The challenge at this site on actin-depolymerizing factor 5-like from Haliotis is to satisfy several kinds of chemistry at once. An exposed strand edge offers backbone hydrogen bonds, aromatic and aliphatic side chains lie beside it, and lysines ring the area. A binder has to cover the greasy parts while leaving the polar groups with partners or access to water.

Target sequence: MPITIKIEEECFQAHASQAAGNAQWTVYRITNDNRIVMESQKARCFSVEDTIGMAGDSINAKVKSLWHQLVHSLPDEDGRYVMFDYVKLQKDATWSRACSFVFWLPKEANPESKSIYTAGKDTFKAALNTS

The starting design is a 94-residue minibinder: LSLIDSEEVEEALEAGANVVIFDFDDDEDIDSEEDIEELLSIFSFFVESILEKYGKSRVKVYEKYNDDGEKEVLFFELESDEDGKIIVFFALNP

Predicted starting complex, target first:
Amino acid sequence: MPITIKIEEECFQAHASQAAGNAQWTVYRITNDNRIVMESQKARCFSVEDTIGMAGDSINAKVKSLWHQLVHSLPDEDGRYVMFDYVKLQKDATWSRACSFVFWLPKEANPESKSIYTAGKDTFKAALNTS
Amino acid sequence: LSLIDSEEVEEALEAGANVVIFDFDDDEDIDSEEDIEELLSIFSFFVESILEKYGKSRVKVYEKYNDDGEKEVLFFELESDEDGKIIVFFALNP
Repeated sequence: MPITIKIEEECFQAHASQAAGNAQWTVYRITNDNRIVMESQKARCFSVEDTIGMAGDSINAKVKSLWHQLVHSLPDEDGRYVMFDYVKLQKDATWSRACSFVFWLPKEANPESKSIYTAGKDTFKAALNTS
Repeated sequence: LSLIDSEEVEEALEAGANVVIFDFDDDEDIDSEEDIEELLSIFSFFVESILEKYGKSRVKVYEKYNDDGEKEVLFFELESDEDGKIIVFFALNP
């Protein structure tokens, strides 16, 4: 039987809010009945505008700090999908917004979670990118 | 859409690894050793947080190339006596 995963409308609403600059990251989870839901959002606290007047090392330290907070908030026994906003230095020496999809699947996740998060990652990523 | 397919994830999970995929959003070509070194600097920030969470003491970096010889994935194999293996994939040319 093919695995059917429904993406709840709140996921698209959360992603649109993040794209508009309101969130630093969004964490998504898959329910026991195979629905992708928005679990949490972190309010935007560091953007390209905040880099004005900062040394590059200080900017990178802030990005690392945000990623560190995210990683330490993720569960040890279940998967998650994350959209993570950060800033990165371009070749032309300007700082720009970047947004990366993160797949998180720890070894202690149960077999059903490993299967469903793996099966859904490409479909979900594609759905967010076209919304 | 993903450079890391489900089969690669399943193989890593069956090997007892924790799996993290970070889809790096880069619209610039990566075609020199200097470009690669800059990306590794960015990726090392992201790997360090995972190391702190899992207490890692050893990191191996591997490269995966497409049929045209272009580098498409960097992955980090992180190993600790206590926490087992962690594999972090960075997709470079999505």

Its first strand pairs with the target's strand, with a helix on either side. All structures here are predicted, and the outcomes are computed from them rather than measured. Each step is built on and compared with the best design so far. Substitutions always refer to the binder.

## Step 1: the first strand's start

With S6Y/N18M/V19A, the modelled interface deteriorates. M18 loses asparagine's hydrogen bond to the target's K107 backbone. A19 still pairs with target L105 but no longer packs against target F103. The binder's N-terminus also loses its hydrogen bonds to target K121, so the cost may be spread out.

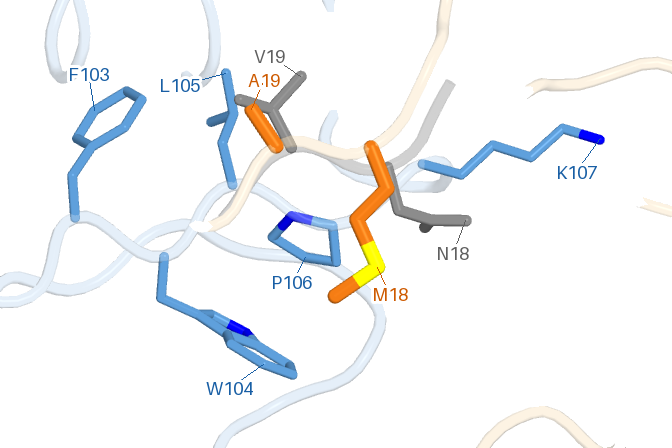
Binder N18M and V19A near target F103, L105 and K107, with old side chains gray, new ones orange and target residues blue. In every panel, a dashed line is a polar contact in that particular model; some don't hold up in repeat predictions, and the text doesn't count them.

## Step 2: strand, loop and helix

N18S/D25P/K53R improves the modelled interface and is carried forward. S18 preserves the hydrogen bond to target K107. P25 packs against target A98 and makes a backbone hydrogen bond to target K88, and proline may also stiffen this loop. R53 keeps the salt bridge with target D76 while adding contacts with the target's H72 and V71 backbone. No substitution can be credited alone.

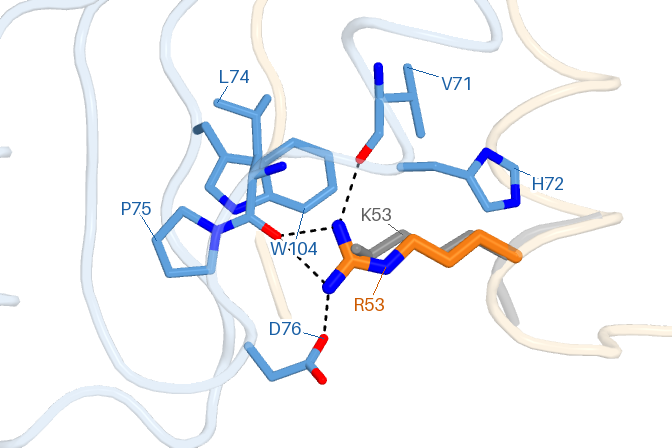
Binder K53R beside target V71, H72, L74 and D76.

## Step 3: three basic side chains

The modelled interface deteriorates sharply with S18R/I21K/Y54K, and no reliable bound arrangement is predicted. Binder I21 had packed against target F103 and K121, and binder Y54 against target W104. Lysines would plausibly be costly to bury there, especially beside a target lysine.

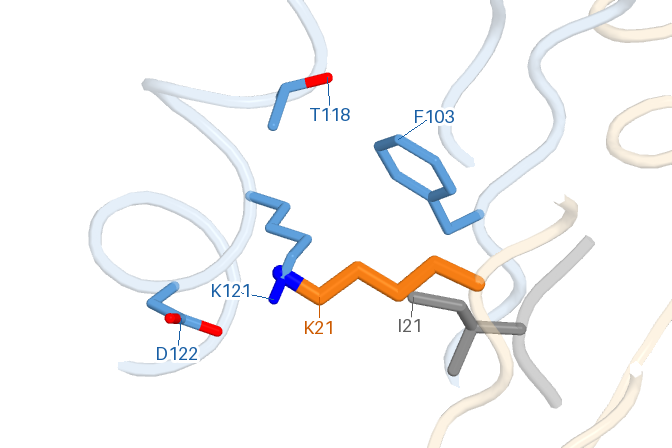
Binder I21K, overlaid on the earlier design's pose, near target F103 and K121.

## Step 4: around the paired strand

L13E/F22M/D31S makes the modelled interface deteriorate. M22 still meets the target's W67, Y86 and S100 but loses V102, suggesting that a flexible chain fills this space less well than a ring. E13 gains a hydrogen bond to target T118, though it puts a charge against hydrophobic target L105.

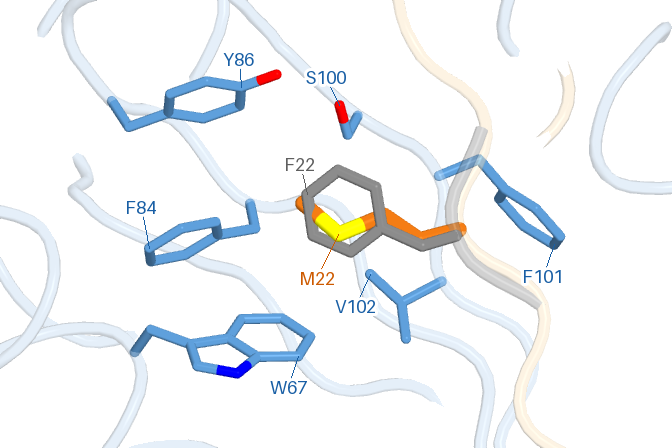
Binder F22M among target W67, Y86, S100 and V102.

## Step 5: three scattered positions

After D5V/F46M/G84A, the modelled interface deteriorates greatly. M46 holds on to target W67 but loses the target's V63 and Y86. Near the N-terminus, binder I4 loses its backbone hydrogen bond to target K121, and binder S6 and V9 lose target T118. This step cannot tell us which loss matters.

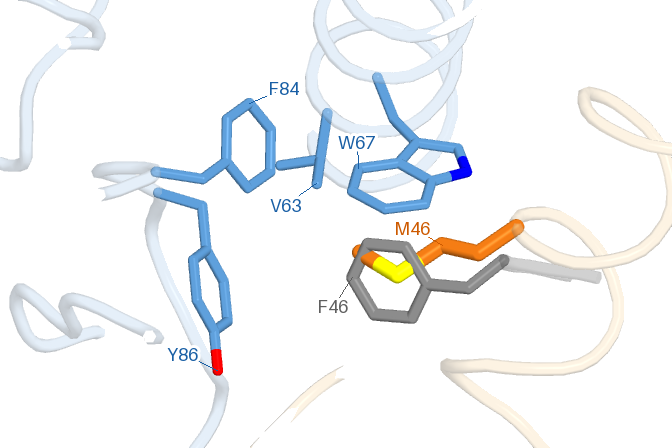
Binder F46M beside target V63, W67 and Y86.

## Step 6: the loop and second helix

The modelled interface deteriorates under P25E/D35S/F45D. E25 keeps the backbone bond to target K88 but not the packing on target A98, and S35 gives up a salt bridge with target K91. D45 loses target V63, a hydrophobic neighbour that a carboxylate is poorly suited to cover.

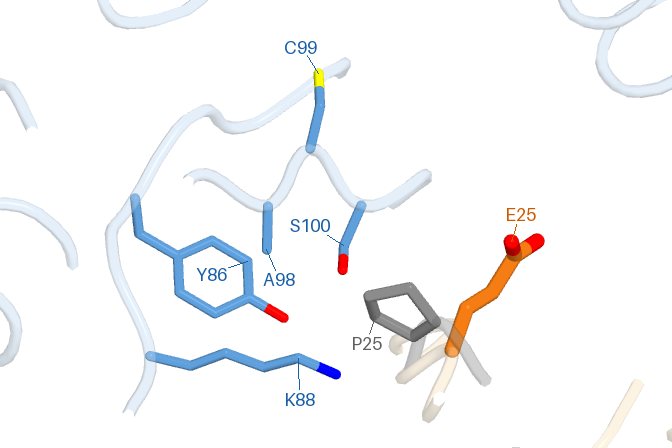
Binder P25E near target K88 and A98.

## Step 7: charges exchanged

L13K/R53Y/G84L brings a large deterioration in the modelled interface. Y53 retains arginine's packing partners, but a neutral ring cannot keep the salt bridge with target D76. K13 gains hydrogen bonds yet sits against target K114, where like charges may offset that benefit.

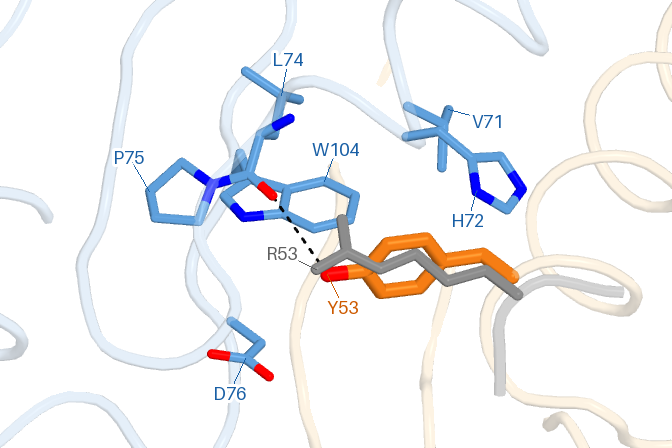
Binder R53Y beside target V71, H72, D76 and W104.

## Step 8: removing acids

With E10V/D23N/E48Q, the modelled interface deteriorates. N23 and Q48 still hydrogen-bond to the target's K125 and K64, respectively, but these are no longer salt bridges. Position 10 only grazes the target either way, so the lost charge pairing is a reasonable explanation.

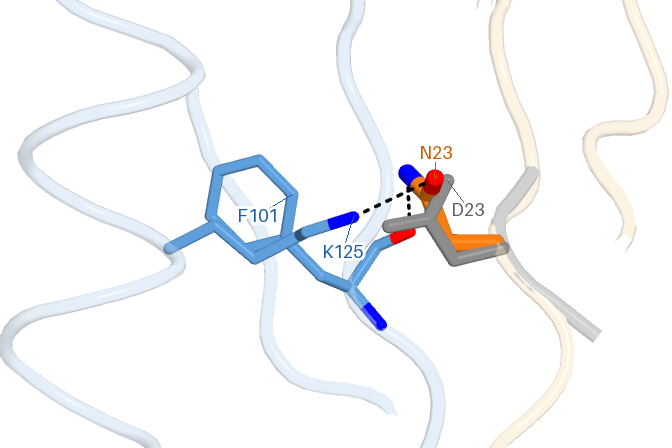
Binder D23N next to target F101 and K125.

## Step 9: trimming hydrophobic side chains

The modelled interface deteriorates markedly with I21V/F46L/S49D. The shorter V21 keeps target F103 but loses target K121, while L46 loses the target's V63 and Y86. D49 gains a hydrogen bond to target H68 but leaves target V71 and brings a charge against target W67, probably a poor trade.

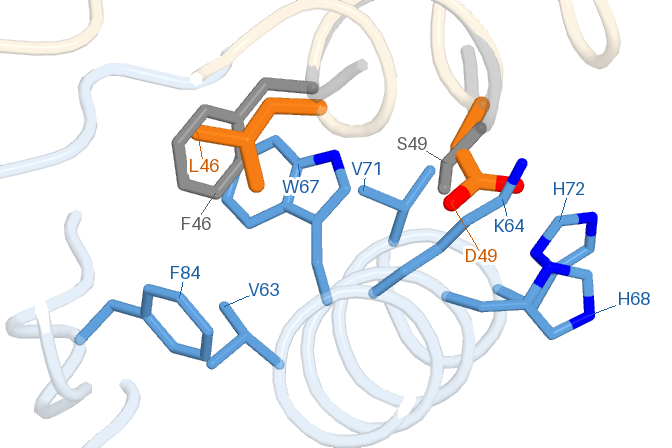
Binder S49D and F46L near target V63, W67, H68 and V71.

## Step 10: the second helix's acids

V20I/E48K/E52D causes the modelled interface to deteriorate. I20 packs on target W104 just as valine does. K48, however, cannot form glutamate's salt bridge with target K64, and the shorter D52 loses the hydrogen bond to target H68. The helix substitutions are the likelier cause.

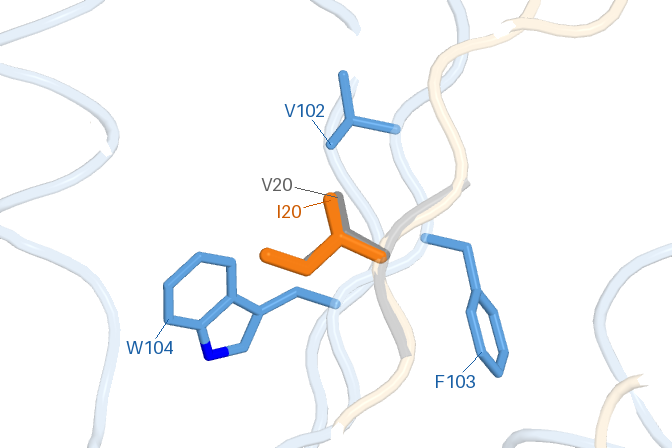
Binder V20I beside target W104.

## Step 11: larger helix residues

For D29A/F45W/S49E, the modelled interface deteriorates. A29 keeps its backbone bond to target K91, and W45 adds packing on target N60. E49, like aspartate earlier, swaps target V71 for W67 and H68, while binder E52 loses its hold on that histidine. An acid at 49 may disturb its neighbours.

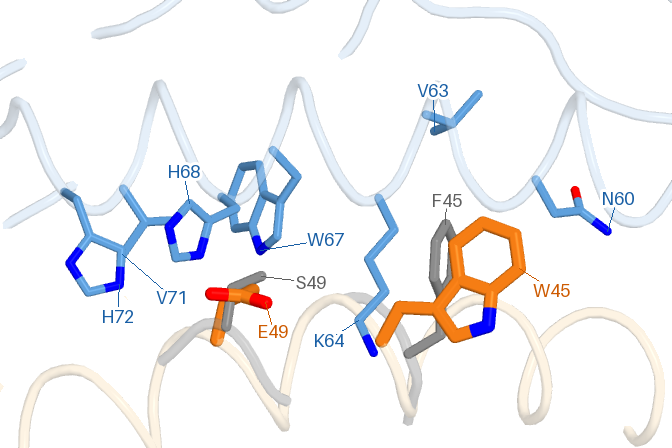
Binder S49E and F45W along target N60, W67, H68 and V71.

## Step 12: amides and a lysine

The modelled interface improves with D27N/D35Q/R53K, which becomes the best design so far. N27 and Q35 give up salt bridges with the target's K88 and K91, while K53 keeps the one with target D76. Binder F24 gains packing on target Y86, and binder Y54 on target D76. These contacts do not clearly explain the gain, but the two lost salt bridges appear dispensable.

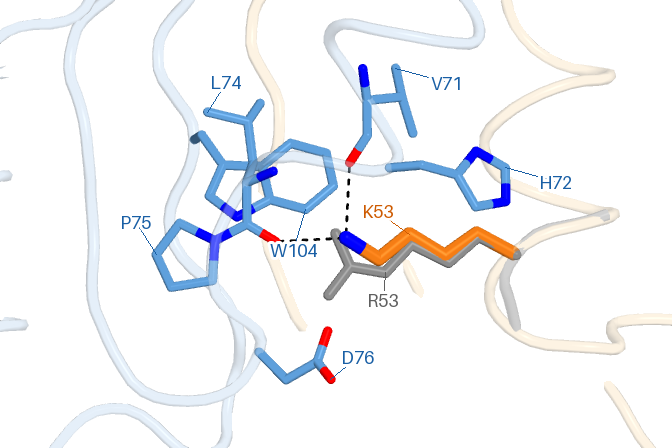
Binder R53K beside target V71, H72, L74 and D76.

## Step 13: rearranging charges

D23E/D26K/E52R leads to a steep deterioration of the modelled interface. E23 keeps aspartate's contacts, including the salt bridge with target K125, but binder F24 and P25 lose their hold on target K88. R52 also places a positive charge near target K64. Both loop displacement and repulsion could contribute.

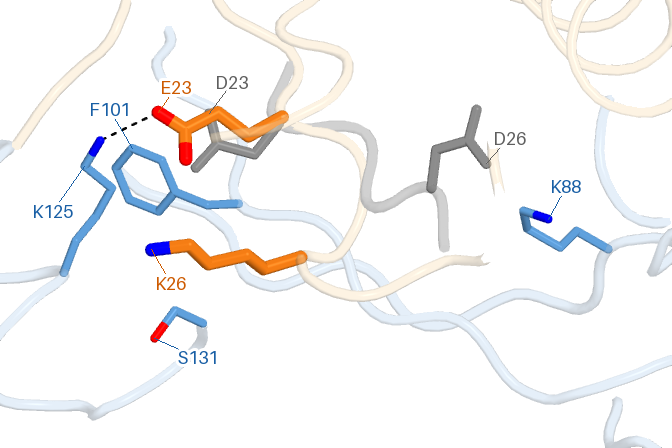
Binder D23E and D26K near target K88, F101 and K125.

## Step 14: revisiting positions 20 and 46

S6N/V20I/F46M leaves the modelled interface essentially unchanged and is not kept. N6 hydrogen-bonds to target K121 instead of the T118 backbone, and I20 stays on target W104. M46 again keeps only target W67. Methionine is tolerated here, which suggests that it did not cause the large drop in step 5 by itself.

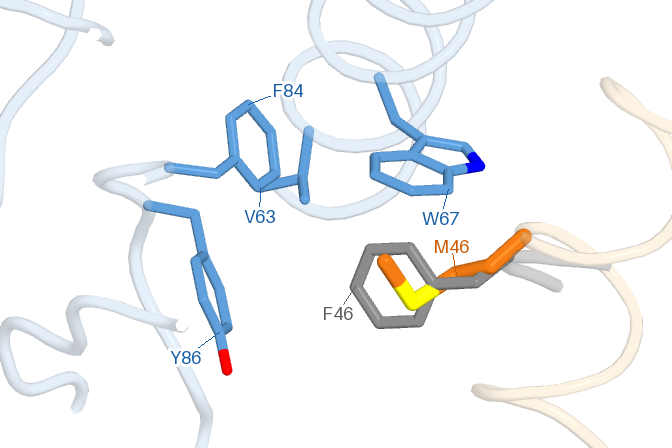
Binder F46M near target V63, W67 and Y86.

## Step 15: bulk between the helices

With S18Q/S49L/I50W, the modelled interface deteriorates severely, and the prediction finds no dependable pose. Binder S49 and I50 had both rested on target V71, with I50 also touching target W104. Enlarging both may overfill that space, although no new contacts are available to confirm it.

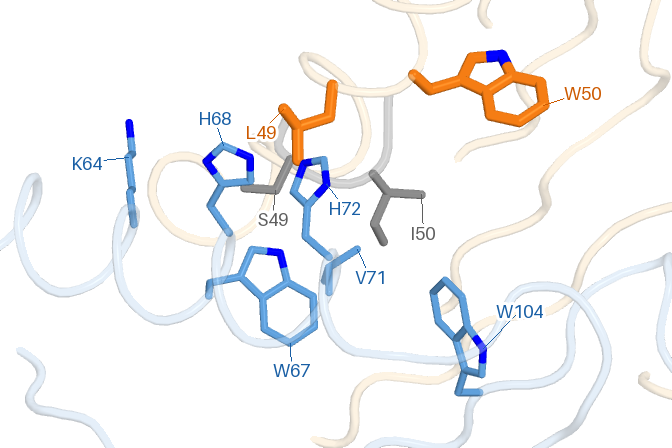
Binder S49L and I50W near target H68, V71 and W104.

## Step 16: new rings

The modelled interface deteriorates heavily after S2H/V9F/F22Y, again without a trustworthy pose. Binder S2 had hydrogen-bonded to the target's K121 and D122. F9 may be too large where valine met the target's F103 and T118, and Y22 would add a hydroxyl to a largely hydrophobic pocket.

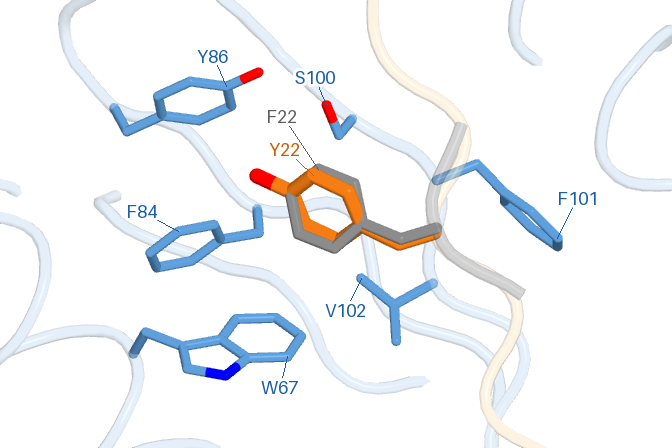
Binder F22Y among target W67, F84, Y86 and V102.

## Step 17: the periphery

S6E/E10A/Q35Y produces a large deterioration in the modelled interface. E6 packs on target T118 but loses serine's hydrogen bond to its backbone. Positions 10 and 35 had only brushed the target, while binder P25 now loses its bond to target K88. These modest changes do not explain the size of the drop.

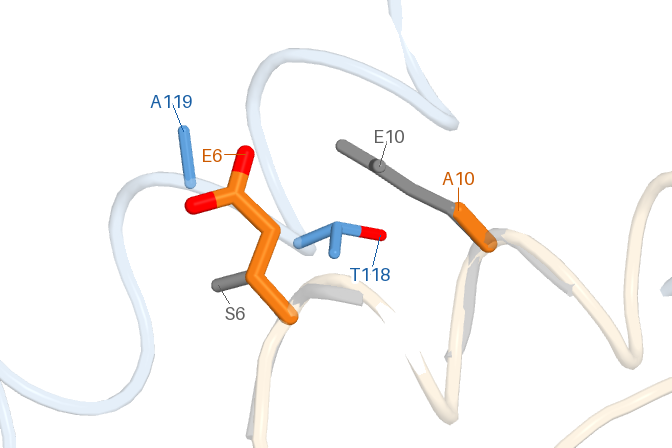
Binder S6E and E10A beside target T118 and A119.

## Step 18: moving a proline

Under D23E/P25K/Y54P, the modelled interface deteriorates strongly. E23 again preserves its contacts, while K25 trades target K88 for a hydrogen bond to target N129. P54 loses tyrosine's contacts with the target's D76 and W104, and proline, lacking a backbone NH, may also distort the helix.

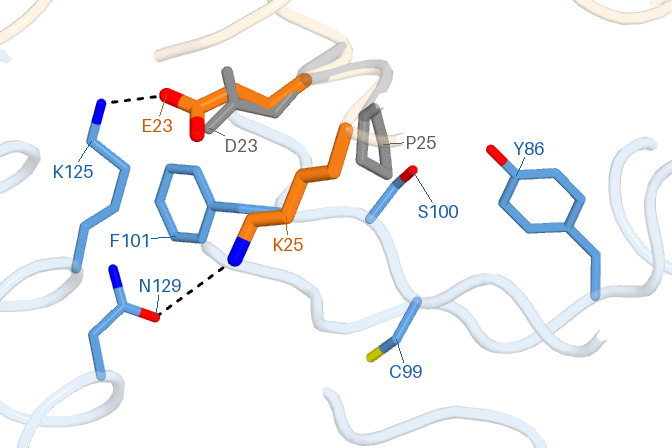
Binder D23E and P25K near target F101, K125 and N129.

## Step 19: polar replacements

L13S/S49D/Y54R makes the modelled interface deteriorate substantially. S13 barely reaches the target's L105 and K114, and D49 again leaves target V71. R54 stays on target W104 and forms salt bridges with the target's D76 and E108, but these apparently cannot offset the packing lost elsewhere.

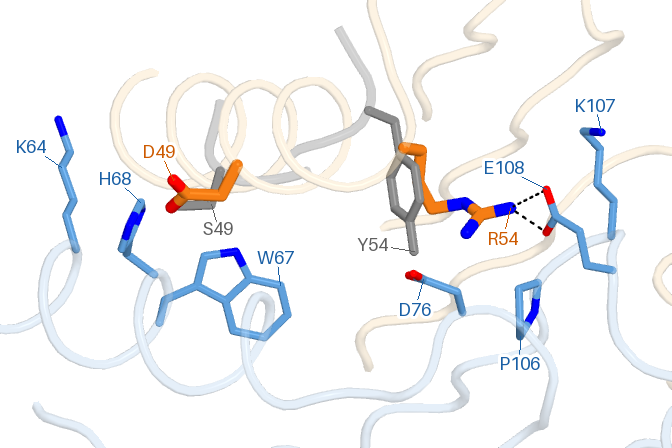
Binder S49D and Y54R near target W67, H68, D76 and E108.

## What the target wants

The best design overall comes from step 12. It carries N18S/D25P/D27N/D35Q, with position 53 back at lysine, and its confidently predicted interface is far better than the starting one.

Final sequence: LSLIDSEEVEEALEAGASVVIFDFPDNEDIDSEEQIEELLSIFSFFVESILEKYGKSRVKVYEKYNDDGEKEVLFFELESDEDGKIIVFFALNP

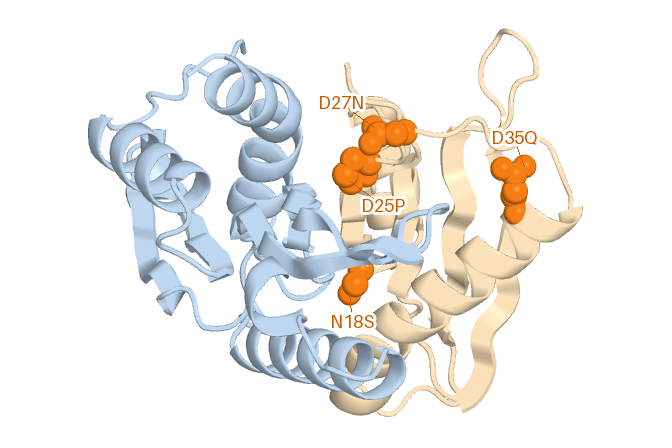
The final complex, with the target pale blue, the binder pale orange and side chains that differ from the start as orange spheres.

Since substitutions always came in groups, individual preferences are inferences. The predictions favor a strand whose V19, I21 and D23 pair with the target's L105, F103 and F101. They favor hydrophobic packing around it: binder V9, V19 and I21 on target F103, binder L13 on target L105, and binder F22 in the pocket by target W67 and Y86. Binder positions 20 and 46 tolerate isoleucine and methionine, respectively.

On the second helix, the preferred pattern is F45 against the target's helix, a small neutral residue at 49, isoleucine at 50 and tyrosine at 54 against target W104. The favored charge pairs are binder D23 with target K125, binder E48 with target K64, and binder lysine or arginine at 53 with target D76. Acids at binder positions 27 and 35 appear optional.

The predictions argue against charges in the hydrophobic patches, positive residues facing the target's lysines, extra bulk at binder positions 9, 49 and 50, and proline at 54.